# An antibody Fv against a strand and flanking helices of corrinoid adenosyltransferase

## The target surface

The binder, an antibody Fv, covered an exposed strand of a bacterial corrinoid adenosyltransferase, together with the neighbouring loops and helices. This surface combined backbone groups, hydrophobic side chains and charged residues. All structures and effects described here were predicted, and none was measured.

Target sequence: MPLKRGFVHVYTGNGKGKTSAALGLCLRALGRGLSCCFIQFLKGKPTGEIEAVKKLPNFHFIQTGRPDYDFCVTEVDKELALRGFQLAEEAIEKFDILVLDEINIVVHLGLIPLSRVIDLIDRKPPRVELILTGRHAKAEIIKRADYVTEFCLVKHPFYRGENAREGIDF

Starting design: VH: QVQLVQSGAEVKKPGASVKVSCKASGYDFTKHYMHWVRQAPGQGLEWMGETDLRRGKPTYNEKFKGKATMTRDTSTSTAYMELSSLRSEDTAVYYCTISKNRASPLKYWGQGTLVTVSS VL: DIVMTQTPLSLSVTPGQPASISCRSSQSELFVIFNDDLEWYLQKPGQSPKLLIYKVSLRASGVPDRFSGSGSGTGFTLKISRVEAEDVGVYYCFQKDISLSTFGGGTKLEIK

In silico complex, binder last:
Amino acid sequence: MPLKRGFVHVYTGNGKGKTSAALGLCLRALGRGLSCCFIQFLKGKPTGEIEAVKKLPNFHFIQTGRPDYDFCVTEVDKELALRGFQLAEEAIEKFDILVLDEINIVVHLGLIPLSRVIDLIDRKPPRVELILTGRHAKAEIIKRADYVTEFCLVKHPFYRGENAREGIDF
Amino acid sequence: QVQLVQSGAEVKKPGASVKVSCKASGYDFTKHYMHWVRQAPGQGLEWMGETDLRRGKPTYNEKFKGKATMTRDTSTSTAYMELSSLRSEDTAVYYCTISKNRASPLKYWGQGTLVTVSS
Amino acid sequence: DIVMTQTPLSLSVTPGQPASISCRSSQSELFVIFNDDLEWYLQKPGQSPKLLIYKVSLRASGVPDRFSGSGSGTGFTLKISRVEAEDVGVYYCFQKDISLSTFGGGTKLEIK
Repeated sequence: MPLKRGFVHVYTGNGKGKTSAALGLCLRALGRGLSCCFIQFLKGKPTGEIEAVKKLPNFHFIQTGRPDYDFCVTEVDKELALRGFQLAEEAIEKFDILVLDEINIVVHLGLIPLSRVIDLIDRKPPRVELILTGRHAKAEIIKRADYVTEFCLVKHPFYRGENAREGIDF
Repeated sequence: QVQLVQSGAEVKKPGASVKVSCKASGYDFTKHYMHWVRQAPGQGLEWMGETDLRRGKPTYNEKFKGKATMTRDTSTSTAYMELSSLRSEDTAVYYCTISKNRASPLKYWGQGTLVTVSS
Repeated sequence: DIVMTQTPLSLSVTPGQPASISCRSSQSELFVIFNDDLEWYLQKPGQSPKLLIYKVSLRASGVPDRFSGSGSGTGFTLKISRVEAEDVGVYYCFQKDISLSTFGGGTKLEIK
């Protein structure tokens, strides 16, 4: 059953939880029979939460990053981001919910031109929900969103020397 | 119970066209995607494309663009696939099959329609 | 364009023995793009194809538990723990993408 009206969401900020929040939106939508496409940029291995939800029949999941991404942007990373965005341009016509996970940092790093993302937002079909996640969202993207949520880093164990933990952080 | 019933076998001459129908029952036709799959004699399955049955908008496998035309009629719950400029290489069984959405599997299949192209 | 390569092309199995069929996507070899929207179908002689497995590893309703699927992004495997006579036919993998869906070339299973 399609949406009557779709909105644009931006999840940004330096705090933990952006991807999990987008997945929570997807889970609610899937429970109401909507279809979801989740395109994850700059990552080449699924995390624990993606492993759980990717088996749901109305959920389509794609990753377009290399598994050994190390903050050093290469020509391969740019090619992968471009491929992921081309898939996003196709998917926005075909799913009720489209999530572009980490797209904001992809634009910040210059891998995809800001104008391409703005054009996608401007051409979004009226009944599609679009969720754009990632830190450093550009002001121009934020201005066009209907929902903007900032995930604020207040306290984090990493700054005390704690390592990432399986099942919690990945 | 969902059921897909296809039109009967066709024999055509080269250069002609053929329109295969797929009538659906037992479900809400406009909430689904209709796919078309080709199988030439002794060969494997080939995905030809799909139609969003709500919008009537087709997506074609590049191999079949210009050859196949996929349409539907919501008032009769019937999907159509038309092949133009038939050649002997178009001799095949053509299946219709549905998915609930783009992420769902092809659960229900038609019985297949043999199209034979011979001089 | 995406090519789904199945191996072996054919397989002859003594009843009661295991069988394993592999499927690999060309999409994953060129770029690290993971798409786990992968299905397996069986076409018995003279019949329409029938869904066995979807989402890599989930069995369709009515499919015996001797069928299992595994793999991710780069390669996928269908296993039959104990082959029975009714399992004869051609097995196809099928990967769904946004605008293109592609069948593998098929693997013929025969009884020795």

Numbering is sequential along each chain. H: and L: mark the binder's heavy and light chains, and unprefixed residues belong to the target. Each step was compared with the reference, the best design up to that point.

## The strand and its approaches

In step 1, L:D37->N with L:L58->R seemed to hurt predicted binding severely. L:D37 had hydrogen-bonded to H60, and L:L58 had rested against K55. The variant could not be placed reliably, although repulsion between the new arginine and K55 was a plausible cause.

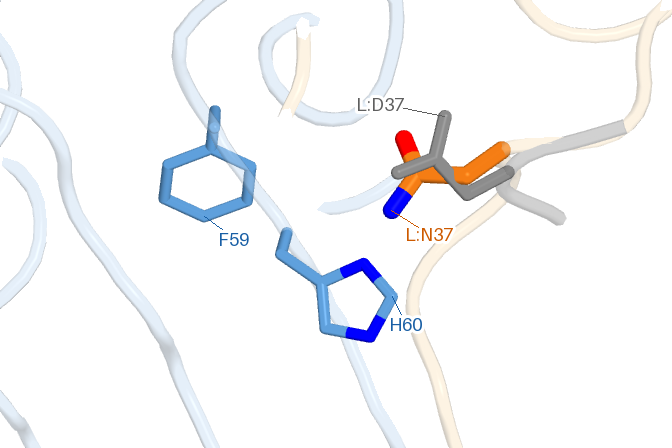
L:D37->N near F59 and H60, overlaid on the reference pose, with the old side chain gray, the new one orange and target residues blue. In every panel, a dashed line is a polar contact in that particular model; the discussion ignores those that don't recur across predictions.

In the step 2 variant, L:F34->Y with L:D97->I, the modelled interaction was greatly weakened. L:F34 had touched G44 and paired with the Q63 backbone, whereas tyrosine paired with the F61 backbone in a shifted pose. L:I97 found no stable partner, and L:D37 lost its packing against H60. The altered pairing may have unsettled the neighbouring contacts.

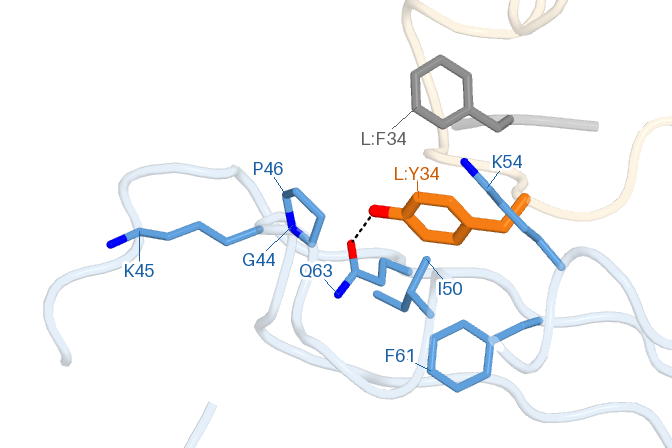
L:F34->Y near G44, I50, F61 and Q63, with the old binder overlaid on the new pose.

Step 3, L:K55->V with L:S99->Y, was flagged for a large predicted affinity loss. L:K55 had donated hydrogen bonds to the backbone of K54, L56 and F59, while L:S99 had bonded to E90 and K94. No dependable pose emerged, but a valine side chain cannot replace lysine's bonds.

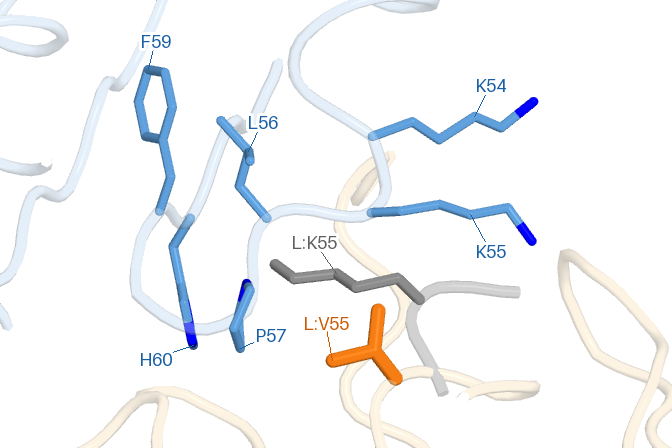
L:K55->V beside the target segment from K54 to H60.

With H:A103->H and L:K55->R introduced in step 4, predicted affinity fell sharply, leaving the pose uncertain. Histidine may have crowded the place alanine had occupied against N58 and F59. Arginine kept the positive charge but perhaps fitted the backbone carbonyls less well than lysine's compact tip.

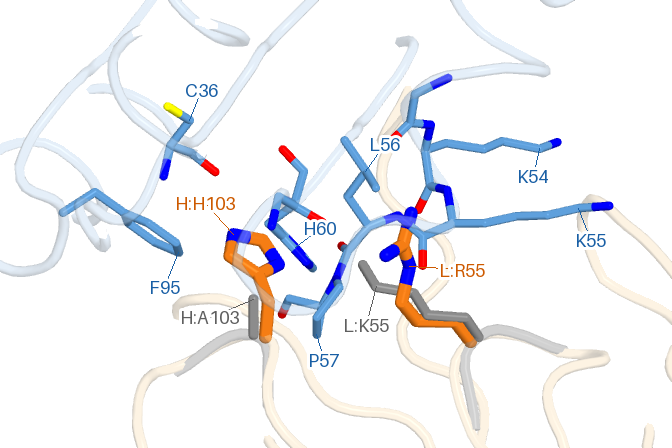
L:K55->R and H:A103->H near K54, L56, F59 and F95, overlaid on the reference pose.

## The hydrophobic patch and interface rim

In step 5, L:F34->V with L:I98->L appeared very damaging to computed binding. L:I98 had nestled among I62, L87, E90, A91 and F95. Without a trustworthy pose, altered branching in this patch could not be separated from removal of the L:F34 ring.

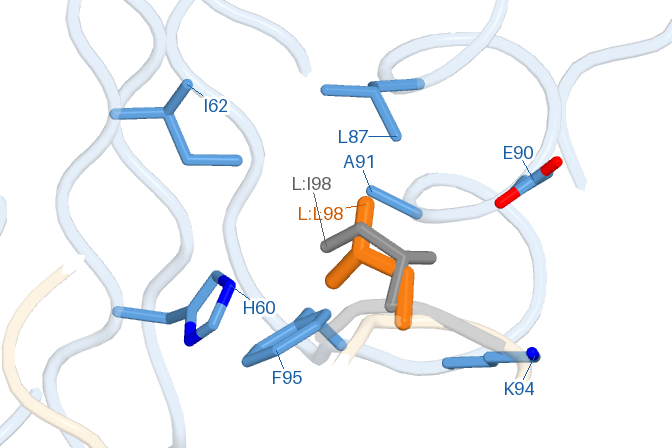
L:I98->L among I62, L87, A91 and F95.

In the step 6 variant, H:T59->G with L:I98->V, the predicted interaction was much weaker and its geometry unresolved. H:T59 had only grazed K94. Valine may have underfilled the hydrophobic patch, though glycine could also have loosened CDR-H2.

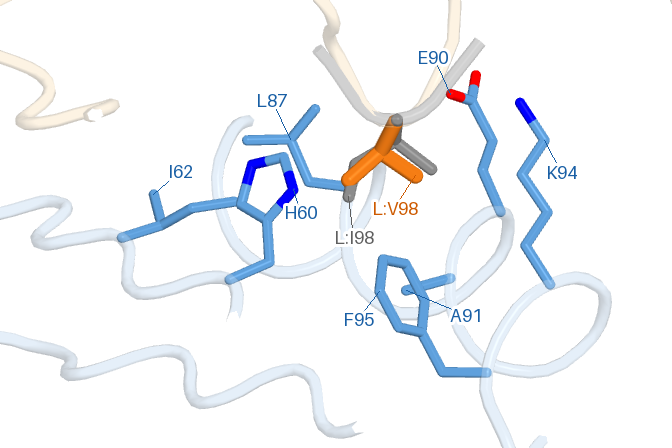
L:I98->V among I62, L87, A91 and F95.

Step 7, H:T59->S with L:K55->I, registered a large loss of computed affinity and gave no reliable pose. Serine was a mild change at a marginal contact, so losing the lysine's bonds to the target backbone seemed the likelier cause.

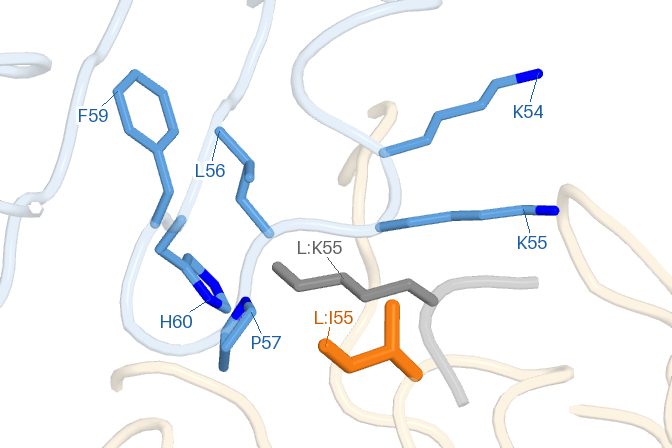
L:K55->I near K54, L56 and F59.

With H:S104->R and L:F31->L introduced in step 8, expected affinity dropped steeply. Serine had hydrogen-bonded to N58, and phenylalanine had brushed L80 and R83. Added bulk near N58 or loss of the ring could have mattered, but the model was too uncertain to tell.

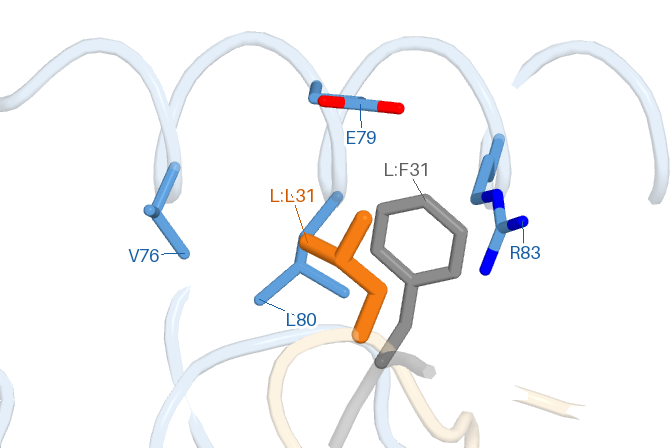
L:F31->L near V76, E79, L80 and R83.

In step 9, H:Y33->D with L:S99->K seemed neutral for predicted binding and was not retained. Aspartate gave up a faint contact with K94. Lysine exchanged serine's hydrogen bonds for packing against L87 and E90, where its long, positive side chain may have compensated.

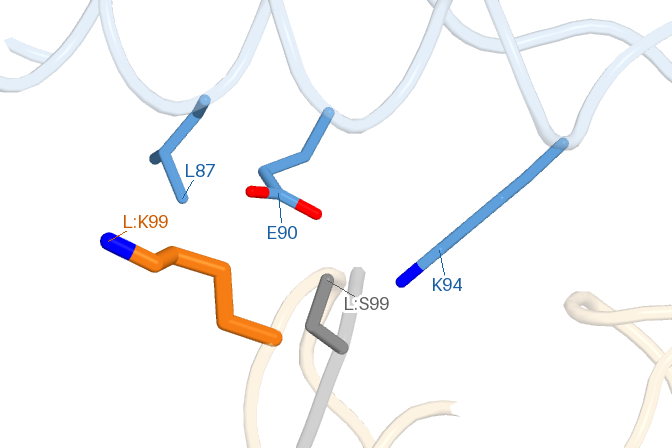
L:S99->K beside L87, E90 and K94.

In the step 10 variant, L:D36->N with L:S99->V, modelled binding was severely weakened, with no settled pose. Asparagine removed the charge behind a salt bridge to K54, and valine removed the hydroxyl facing E90 and K94. Either loss could have contributed.

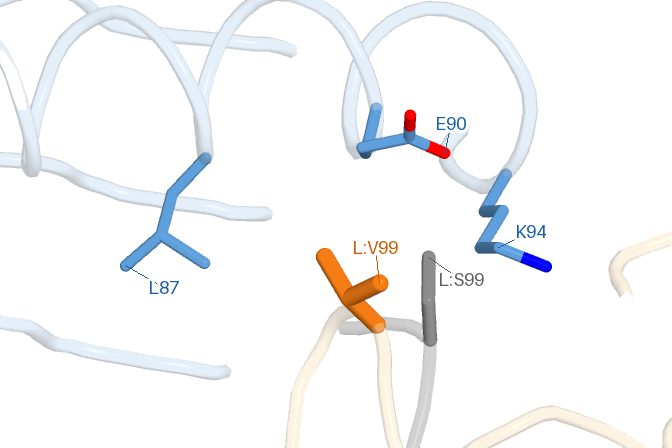
L:S99->V beside L87, E90 and K94.

## CDR-L1 and the CDR3 loops

Step 11, L:F31->Y with L:D37->L, was flagged for a steep decline in predicted affinity. Tyrosine added a hydroxyl at a light contact, while leucine removed the hydrogen-bond partner of H60. The latter looked more disruptive, although the new contacts could not be established.

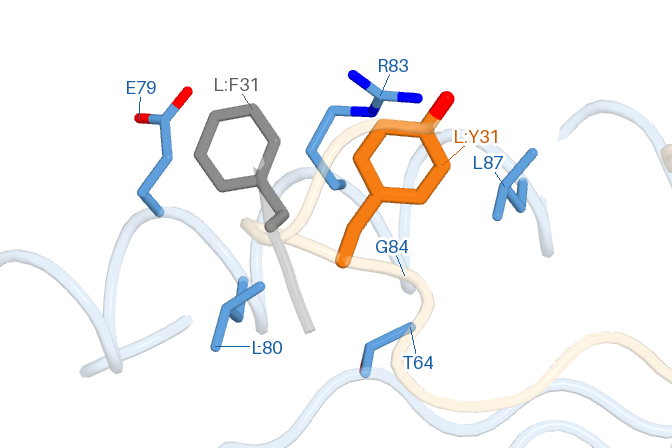
L:F31->Y near E79, L80 and R83, overlaid on the reference pose.

With L:D37->K and L:K96->R introduced in step 12, computed affinity fell far below that of the reference, still the starting design. Both positions had met H60, L:K96 only slightly. The pose was unresolved, but two long cationic side chains may have been poorly accommodated there.

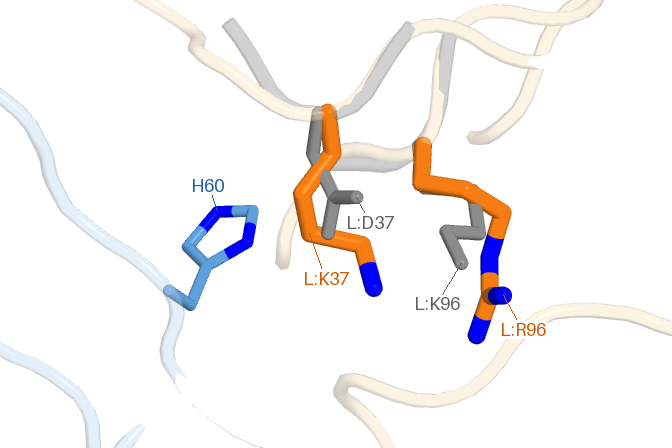
L:D37->K and L:K96->R beside H60.

In step 13, H:R102->P with L:F31->Y seemed to help predicted binding, and this variant became the reference. Proline kept the packing against K94 and F95 while removing a positive charge near K94, plausibly relieving repulsion. L:Y31 reached P67, and H:Y33 gained a hydrogen bond to the K94 backbone. Neither change was isolated, but the tolerance of tyrosine here pointed to leucine as the problem in step 11.

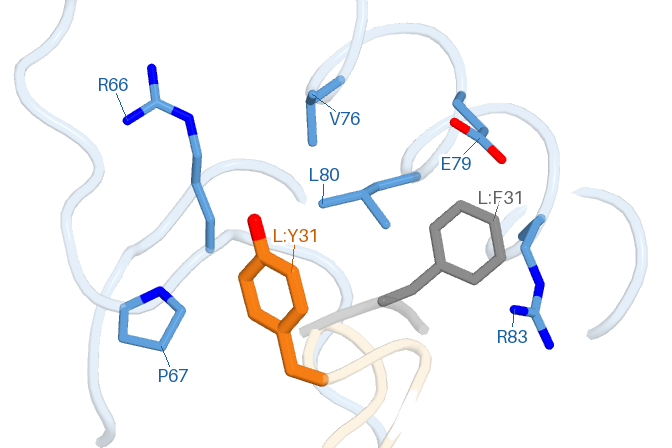
L:F31->Y near P67, E79, L80 and R83.

In the step 14 variant, H:N101->L with H:S104->R, the predicted interaction was weakened, and the reference stood. H:N101 had lain against S35 and N58, whereas leucine only skimmed G33 and N58. H:S104 had hydrogen-bonded to the P57 backbone in this reference, but arginine merely leaned on that residue. This loop apparently suited smaller polar partners.

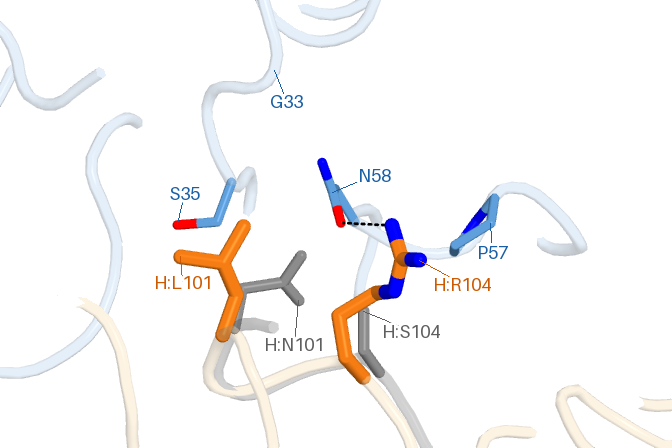
H:N101->L and H:S104->R near G33, S35, P57 and N58.

Step 15, L:I33->T with L:D37->N, was flagged for a predicted affinity gain, and both changes were carried forward. Isoleucine had rested on R83, whereas threonine hydrogen-bonded to the backbone of Q63 and G65. Asparagine kept the H60 bond and added one to the F61 backbone, consistent with its amide supplying a donor that aspartate lacks. L:D97 also gained a salt bridge to R83. Credit could not be divided, but the result cast suspicion on L:L58->R in step 1.

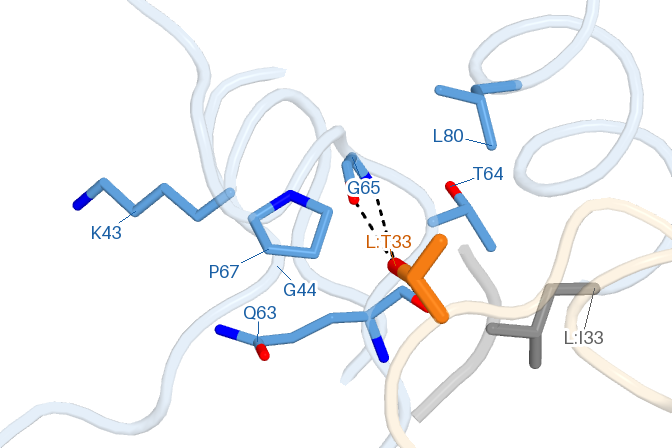
L:I33->T near Q63, T64, G65 and P67.

With L:F34->V and L:I98->L introduced again in step 16, now on the new reference, predicted affinity fell sharply. Valine kept contact with F61 and Q63 but lost the P46 contact and the backbone pairing with Q63. Leucine retained isoleucine's partners and added F95 and K94, while the heavy chain lost packing against P2 and F59. Removal of the ring thus seemed the likelier cause.

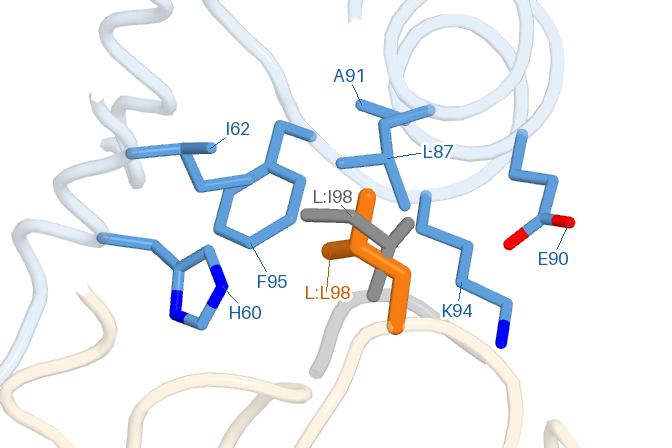
L:I98->L among H60, I62, L87, K94 and F95.

## The whole interface

The best design came from step 15 and carried H:R102->P, L:F31->Y, L:I33->T and L:D37->N. It was predicted to bind far better than the start, with a confidently modelled interface.

Final design: VH: QVQLVQSGAEVKKPGASVKVSCKASGYDFTKHYMHWVRQAPGQGLEWMGETDLRRGKPTYNEKFKGKATMTRDTSTSTAYMELSSLRSEDTAVYYCTISKNPASPLKYWGQGTLVTVSS VL: DIVMTQTPLSLSVTPGQPASISCRSSQSELYVTFNDNLEWYLQKPGQSPKLLIYKVSLRASGVPDRFSGSGSGTGFTLKISRVEAEDVGVYYCFQKDISLSTFGGGTKLEIK

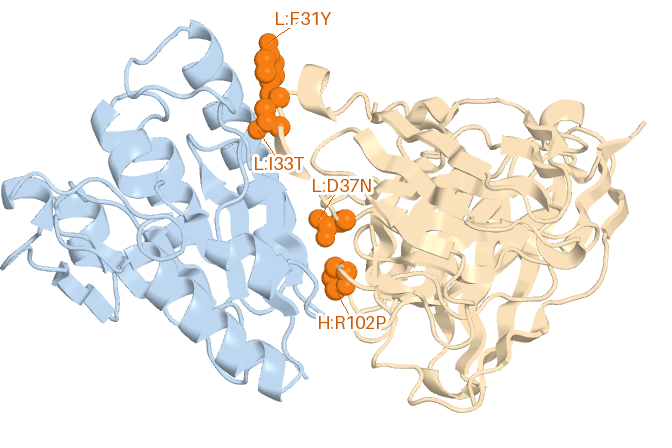
The final complex, with the target pale blue, the binder pale orange and side chains differing from the start as orange spheres.

The predictions favored a binder that satisfied the target's exposed backbone, using lysine at L:55 for K54 and F59, asparagine at L:37 for F61 and nearby H60, and threonine at L:33 for Q63 and G65. They also favored phenylalanine at L:34 against P46 and F61, tyrosine at L:31 along E79, L80 and R83, and isoleucine at L:98 over I62, L87 and A91. At the rim, the preferred design placed acidic L:D36 and L:D97 opposite K54 and R83, uncharged H:P102 beside K94, and small CDR-H3 side chains around N58.

Disfavored variants replaced L:K55, L:F34 or L:I98, put leucine or lysine at L:37, set arginine opposite K55, or added bulk near P57 and N58. Because every step combined two changes, these preferences for single positions remained inferences.